Engineer: The target is a Peptidase C39 domain-containing protein from Polyangiaceae: MYEQAAASARMVRQELAMSCGAACARQLLRDAAIDVPESTIRADAAFDPLDGIDARTLASTLSKMHAEAAVPMTYGGGAVHEEQLGALVHRAPFLALLRMPAGKHWVIVDRIEAGIVHVRDPGGITGDNSGSGMEATMKLGVFLEKWKRAFNGTVYRL

The starting design is a 92-residue minibinder: QLPRELVEVFTVEFEGETFIVEVFEIELPNGKPSIDVDAFDPDGTLYKLKELEKDGDTWFAVVVDEESGAEIFIKVNLKAKEAEIVDVDYEQ

Backbone model:
Amino acid sequence: MYEQAAASARMVRQELAMSCGAACARQLLRDAAIDVPESTIRADAAFDPLDGIDARTLASTLSKMHAEAAVPMTYGGGAVHEEQLGALVHRAPFLALLRMPAGKHWVIVDRIEAGIVHVRDPGGITGDNSGSGMEATMKLGVFLEKWKRAFNGTVYRL
Amino acid sequence: QLPRELVEVFTVEFEGETFIVEVFEIELPNGKPSIDVDAFDPDGTLYKLKELEKDGDTWFAVVVDEESGAEIFIKVNLKAKEAEIVDVDYEQ
Repeated sequence: MYEQAAASARMVRQELAMSCGAACARQLLRDAAIDVPESTIRADAAFDPLDGIDARTLASTLSKMHAEAAVPMTYGGGAVHEEQLGALVHRAPFLALLRMPAGKHWVIVDRIEAGIVHVRDPGGITGDNSGSGMEATMKLGVFLEKWKRAFNGTVYRL
Repeated sequence: QLPRELVEVFTVEFEGETFIVEVFEIELPNGKPSIDVDAFDPDGTLYKLKELEKDGDTWFAVVVDEESGAEIFIKVNLKAKEAEIVDVDYEQ
């Protein structure tokens, strides 16, 4: 559950029900001034309409597309230990897989300050017609619970 | 249910309570190896596999009590012969 959430042009809206990971990757690329359609990311990552994209594959696709754009940045992906959260925050943004009520969901974590986690979420806000994703906040305890219930799935800069 | 062979039984402690995790090897219809997982909570309630993923040598399993909807979140590494419960969700 988010404490606050607002539509934001700094987050692309996911195009398909299971494409949250691809949308997060698209936004990270966009943050680096690399403009890649979500459909291109889905094709490269072998997107599964039922299961989406796993952390290792997201990391590989992000790294490849940075290299192709001559803006090199290498990503790792997988389950990480909770004790690595400080290092992840230091090298933010990173992607975190969260077990939300509707299922597993990828978000971008931008920062954690004073026990509040700031995320960009490719989901839509009910009633919002902007076509954007959202910026949102959650308490650290809530974040940690949802992250561990998704086995700490993470995509991070190396 | 696919034929399955019990290959490990783990006694796993979580928040001071003892759970049993039974791991079975199975062969998927496409011939690829996989696992099935049964778990028992301290009251002896059976939880059946709902979700399964693998990352490297670690399997990530979610098992569910179909009656209550309660879920147990389990890591299994058969090579290391280790299992861990990372959380239990009793939400109905």

What does the site look like?

Analyst: The structures and binding outcomes here are all computed predictions, not measurements. The target presents a loop residue, F151, among the basic side chains R56, R99, K104, K148 and R149. The binder's F60, V62, F73, K75 and V86, on strands 5 to 7, gather around F151. Binder acids form salt bridges: E51, E53 and D55 on strand 4 with target R99, K104 and R56 respectively, and D87 and D89 on strand 7 with R149.

Engineer: Each trial changes the best binder so far, the incumbent. After E53P, F60H and F73M, how well does it bind?

Analyst: Probably far less well. Binder E53 pairs with target K104 in the incumbent, while F60 and F73 lie against F151. The variant has no reliable pose, so its contacts are unknown. Proline may disrupt strand 4, but the changes can't be separated.

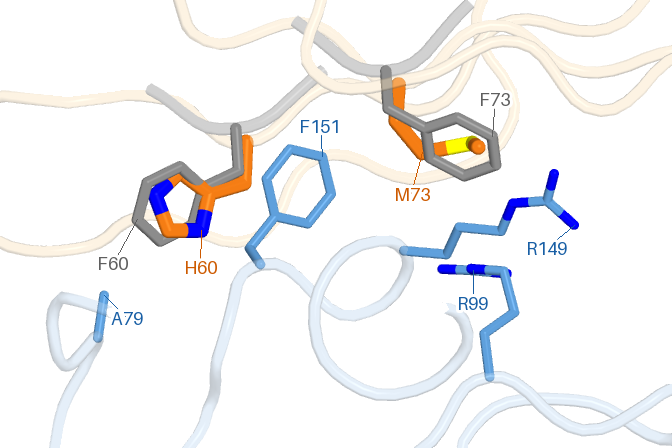
F73M and F60H near target A79, R99, R149 and F151, with old side chains gray, new ones orange and target residues blue. Throughout, dashed lines are the polar contacts of just the one model drawn; some don't hold up in repeat predictions, and the text doesn't count them.

Engineer: Do F73Y, K75S and D89L help or impair binding?

Analyst: Predicted binding is severely impaired. Binder Y73 keeps the old ring's contacts, but S75 no longer reaches target F151, and L89 touches R149 without a salt bridge. Those losses seem to outweigh new contacts from binder V86 and D87 to target K148.

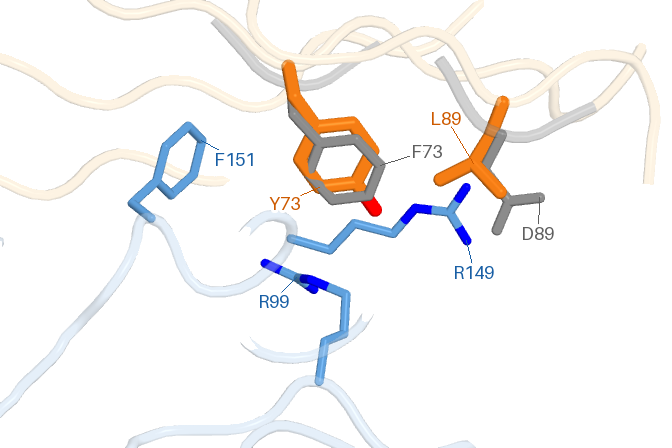
F73Y and D89L with target R99, R149 and F151.

Engineer: How do E51T, F60H and V62A alter recognition of the target?

Analyst: Modelled recognition worsens greatly. Binder T51 hydrogen-bonds to target R99 in place of the salt bridge, and H60 loses A79. H60 and A62 still meet target F151, but the pose shifts and binder K75 and V86 leave it. Contacts gained elsewhere apparently don't compensate.

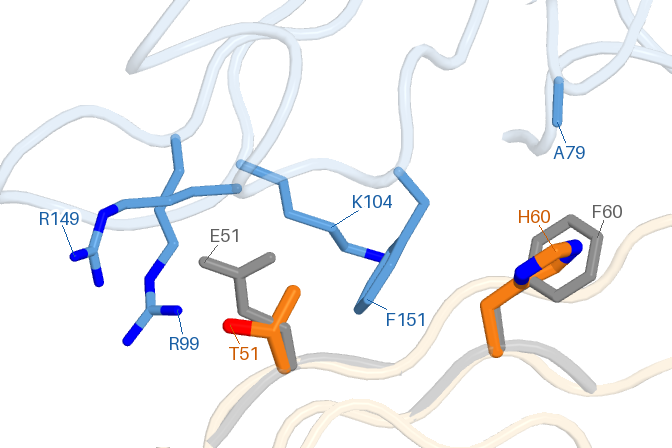
E51T and F60H near target A79, R99, K104 and F151, with the old binder laid onto the new pose.

Engineer: What verdict would you give E53Q, F73Y and K75F?

Analyst: Unfavourable; predicted binding falls steeply. Binder Q53 trades the salt bridge to target K104 for a hydrogen bond, though E51 picks up that bridge. Y73 and F75 preserve the contacts with F151, while binder D87 packs less against R149. Such modest differences don't explain so large a drop.

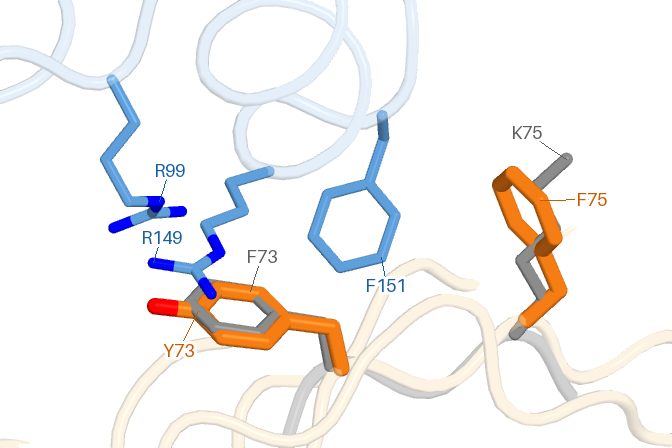
F73Y and K75F with target R99, R149 and F151.

Engineer: How well does it bind after E51Q, E53Y and A61G?

Analyst: Probably much less well, and no dependable pose emerges. The binder gives up the acids that pair with target R99 and K104, a plausible cause. Its A61 only grazes F151, but glycine there could loosen strand 5.

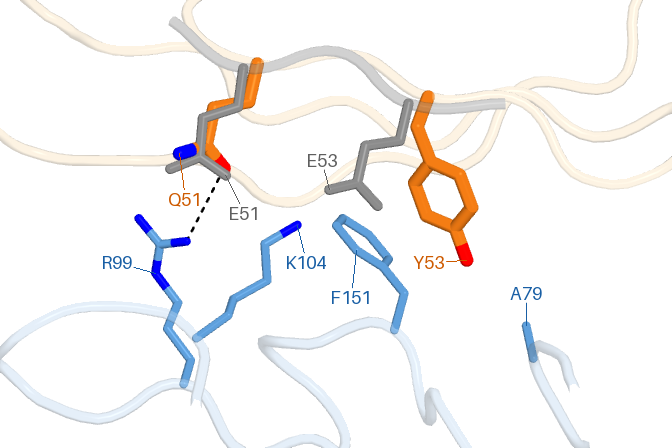
E51Q and E53Y with target A79, R99, K104 and F151.

Engineer: Do E53Q, D55E and D87E impair binding or improve it?

Analyst: They are predicted to impair it badly. Binder Q53 leaves target K104 for P101 and A102. E55 loses the R56 salt bridge and the hydrogen bond to A79's backbone, and E87 pairs with R99 instead of R149. Both lengthened acids keep their charge, which suggests that reach matters too.

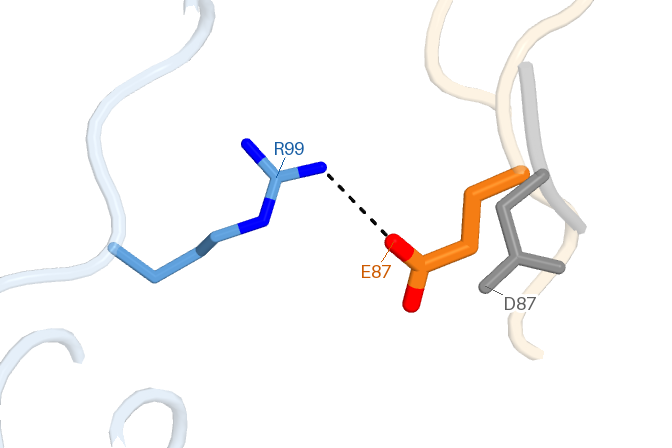
D87E and target R99, with the old binder laid onto the new pose.

Engineer: What do E51D and G56S do to recognition?

Analyst: It worsens in the prediction. Binder D51 keeps the bridge to target R99 and adds K104, while loop residue S56, like the glycine, only brushes the target's R56. Binder K50 now sits near R99, so repulsion may contribute, but the contacts give no clear answer.

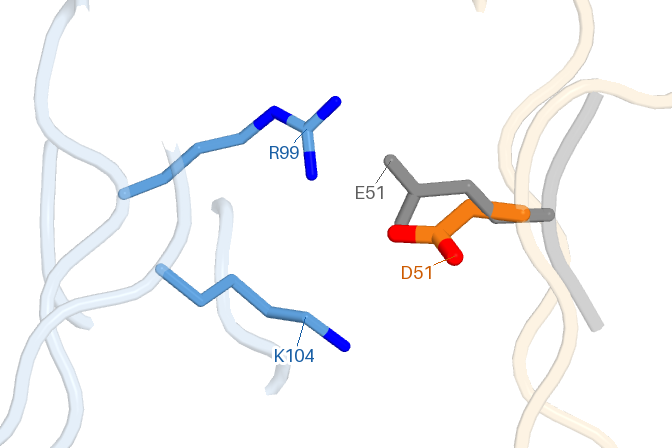
E51D with target R99 and K104.

Engineer: What is the verdict on T11E, E53S and G56E?

Analyst: Favourable; predicted binding goes up, and this becomes the incumbent. The binder's E56 lies against the target's R56 and forms a salt bridge that glycine cannot. S53 lets go of target K104, but binder E51 takes over that pairing. Position 11, on strand 1, makes no lasting contact before or after. The loop contact is the likeliest contributor, though it isn't tested alone.

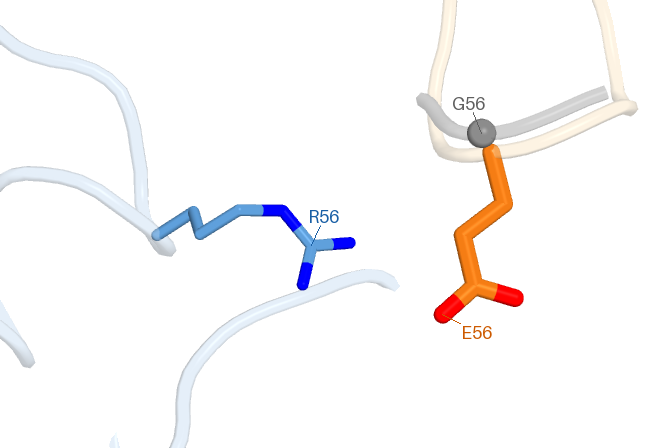
G56E with target R56.

Engineer: After E51K, E56L and D89Y, how well does this incumbent bind?

Analyst: Probably far less well, with no trustworthy pose. The changes remove the acids paired with target R99, K104, R56 and R149. Binder K51 also puts a positive charge where R99 and K104 would presumably repel it.

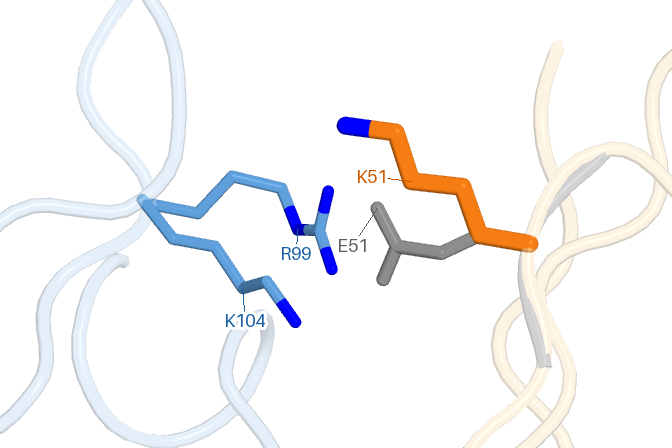
E51K near target R99 and K104, with the variant laid onto the earlier design's pose.

Engineer: Do F60Y, A61V and K75F help or hurt?

Analyst: They hurt predicted binding greatly. Binder Y60 and F75 still meet target F151, and V61 skims it as alanine does. However, Y60 loses target A79, and binder D55 loses its hydrogen bond to that residue's backbone. The added bulk may disturb the fit at this edge.

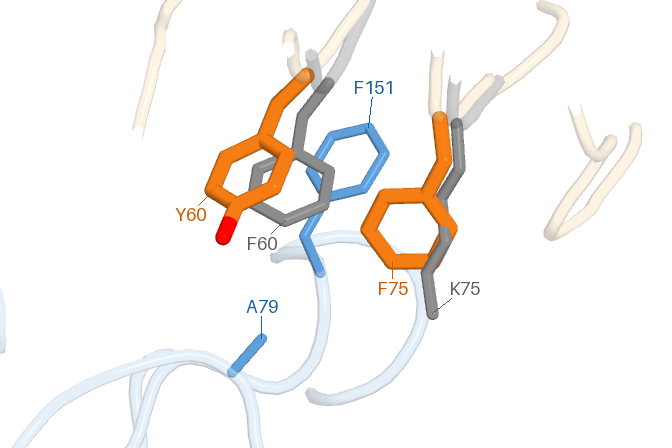
F60Y and K75F with target A79 and F151.

Engineer: How do K75Y and D89A affect recognition?

Analyst: Computed recognition is much worse. Binder Y75 rests on target F151 as the lysine does, but A89 hardly reaches R149 and cannot pair with its charge. The lost bridge is the visible suspect, although a cost from tyrosine can't be excluded.

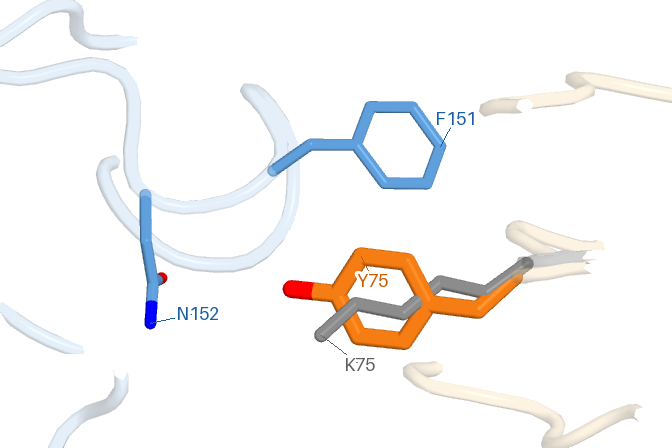
K75Y with target F151 and N152.

Engineer: How would you judge F60L, V88I and D89L?

Analyst: Unfavourable; expected binding drops sharply. Binder L60 keeps target F151 but loses A79, and position 88 on strand 7 stays at the fringe of R149. L89 touches that arginine without a salt bridge, and binder D87 stops packing against it. Nonpolar contact seems a poor substitute for charge there.

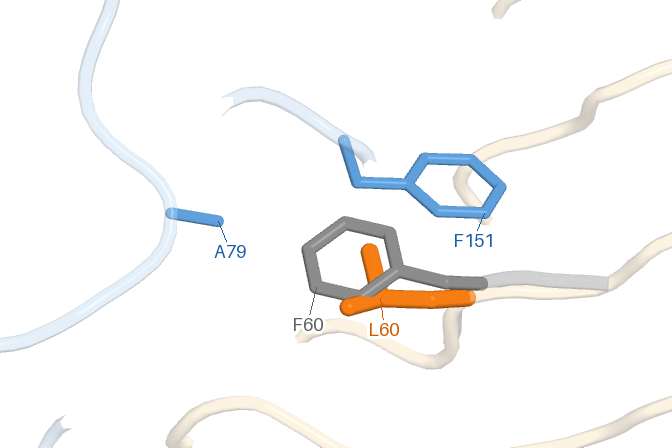
F60L with target A79 and F151.

Engineer: After T58I and F60Q, how well does it bind?

Analyst: Probably better, and both strand 5 changes are carried forward. Binder Q60 keeps target F151 and loses A79, so neither the ring nor its A79 contact appears essential. Position 58 has no stable contact either way. Binder E71 gains a bridge to target R99, while E51 loses K104 and binder K50 approaches R99's like charge. This mixed picture doesn't settle the cause.

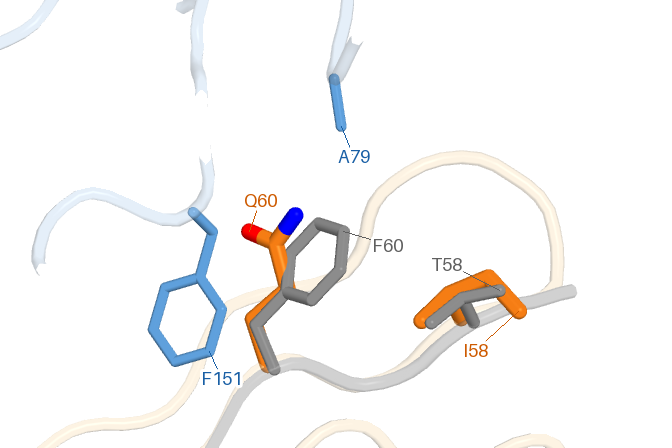
F60Q and T58I with target A79 and F151.

Engineer: Do A61Y, F73Q and D89Y improve or impair binding?

Analyst: Modelled binding is heavily impaired. The binder adopts a different pose in which none of the new residues holds the target. In the incumbent, A61 grazes target F151, F73 spans R99, R149 and F151, and D89 pairs with R149. Losing ring and acid together may unseat it.

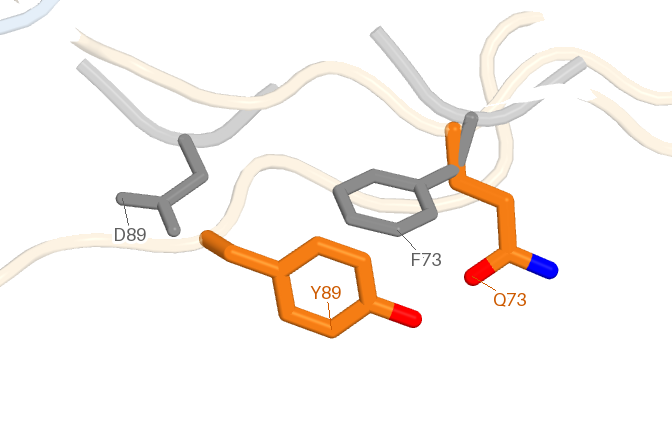
F73Q and D89Y, with the old binder laid onto the new pose and no target residue close enough to draw.

Engineer: How do E22K, D43N and E56L alter recognition?

Analyst: Predicted recognition improves, making this the incumbent. Going into the trial, binder E56 only brushes the target's R56, whereas L56 packs against it, plausibly along arginine's nonpolar stem. Binder E51 regains target K104, while E71's bridge and K50's proximity to R99 disappear. Positions 22, on strand 2, and 43, in a loop, stay off the interface, but they make the binder less negative, so leucine can't take sole credit.

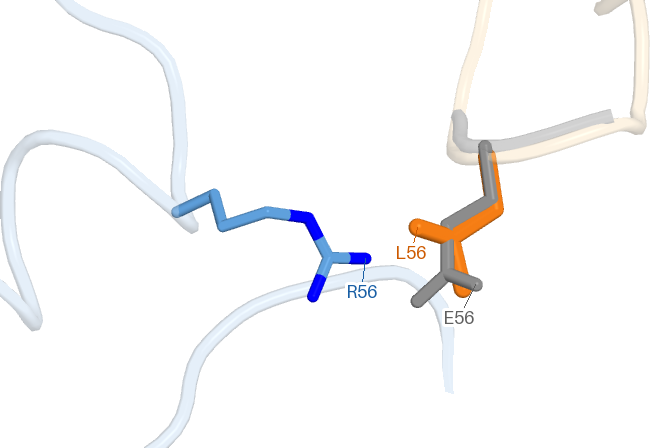
E56L with target R56.

Engineer: What verdict would you give L56F, V62A and D87E?

Analyst: Unfavourable; predicted binding falls a long way, with no reliable pose. In the incumbent, L56 meets target R56, V62 meets F151, and D87 lies against K148 and bridges to R149. V62A and D87E each appear in another losing trial, which casts suspicion on them without isolating either.

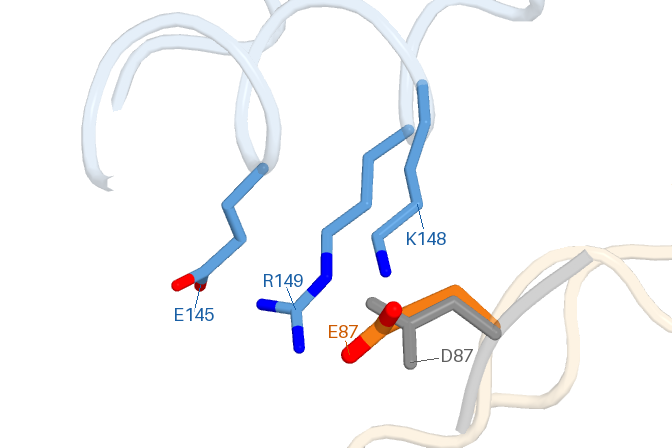
D87E near target E145, K148 and R149, with the variant laid onto the earlier design's pose.

Engineer: Which design is best overall?

Analyst: The one carrying T11E, E22K, D43N, E53S, G56L, T58I and F60Q. It is predicted to bind far better than the start, with a confidently modelled interface. Its sequence is: QLPRELVEVFEVEFEGETFIVKVFEIELPNGKPSIDVDAFDPNGTLYKLKELSKDLDIWQAVVVDEESGAEIFIKVNLKAKEAEIVDVDYEQ

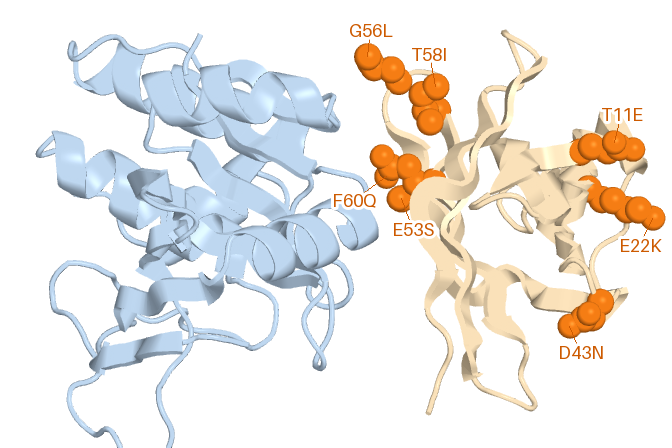
The final complex, with the target pale blue, the binder pale orange and side chains that differ from the start as orange spheres.

Engineer: What does this target want from a binder?

Analyst: The predictions favour close packing around target F151, bordered by acids that meet the basic residues. Binder V62, F73, K75 and V86 supply that packing, with glutamine serving at 60. The acids to keep are E51 for target R99 and K104, D55 for R56 and the A79 backbone, and D87 and D89 for R149. Binder E53 appears dispensable. At binder position 56, glutamate and leucine each appear in an improvement, both lying against the target's R56.

The predictions disfavour designs that remove the charge at binder 51 or 89, alter the acid's length at 51, 55 or 87, shrink V62, or replace F73 or K75, even when aromatic replacements preserve the contacts. Every trial combines changes, so these are patterns across designs, and no single change's effect is established.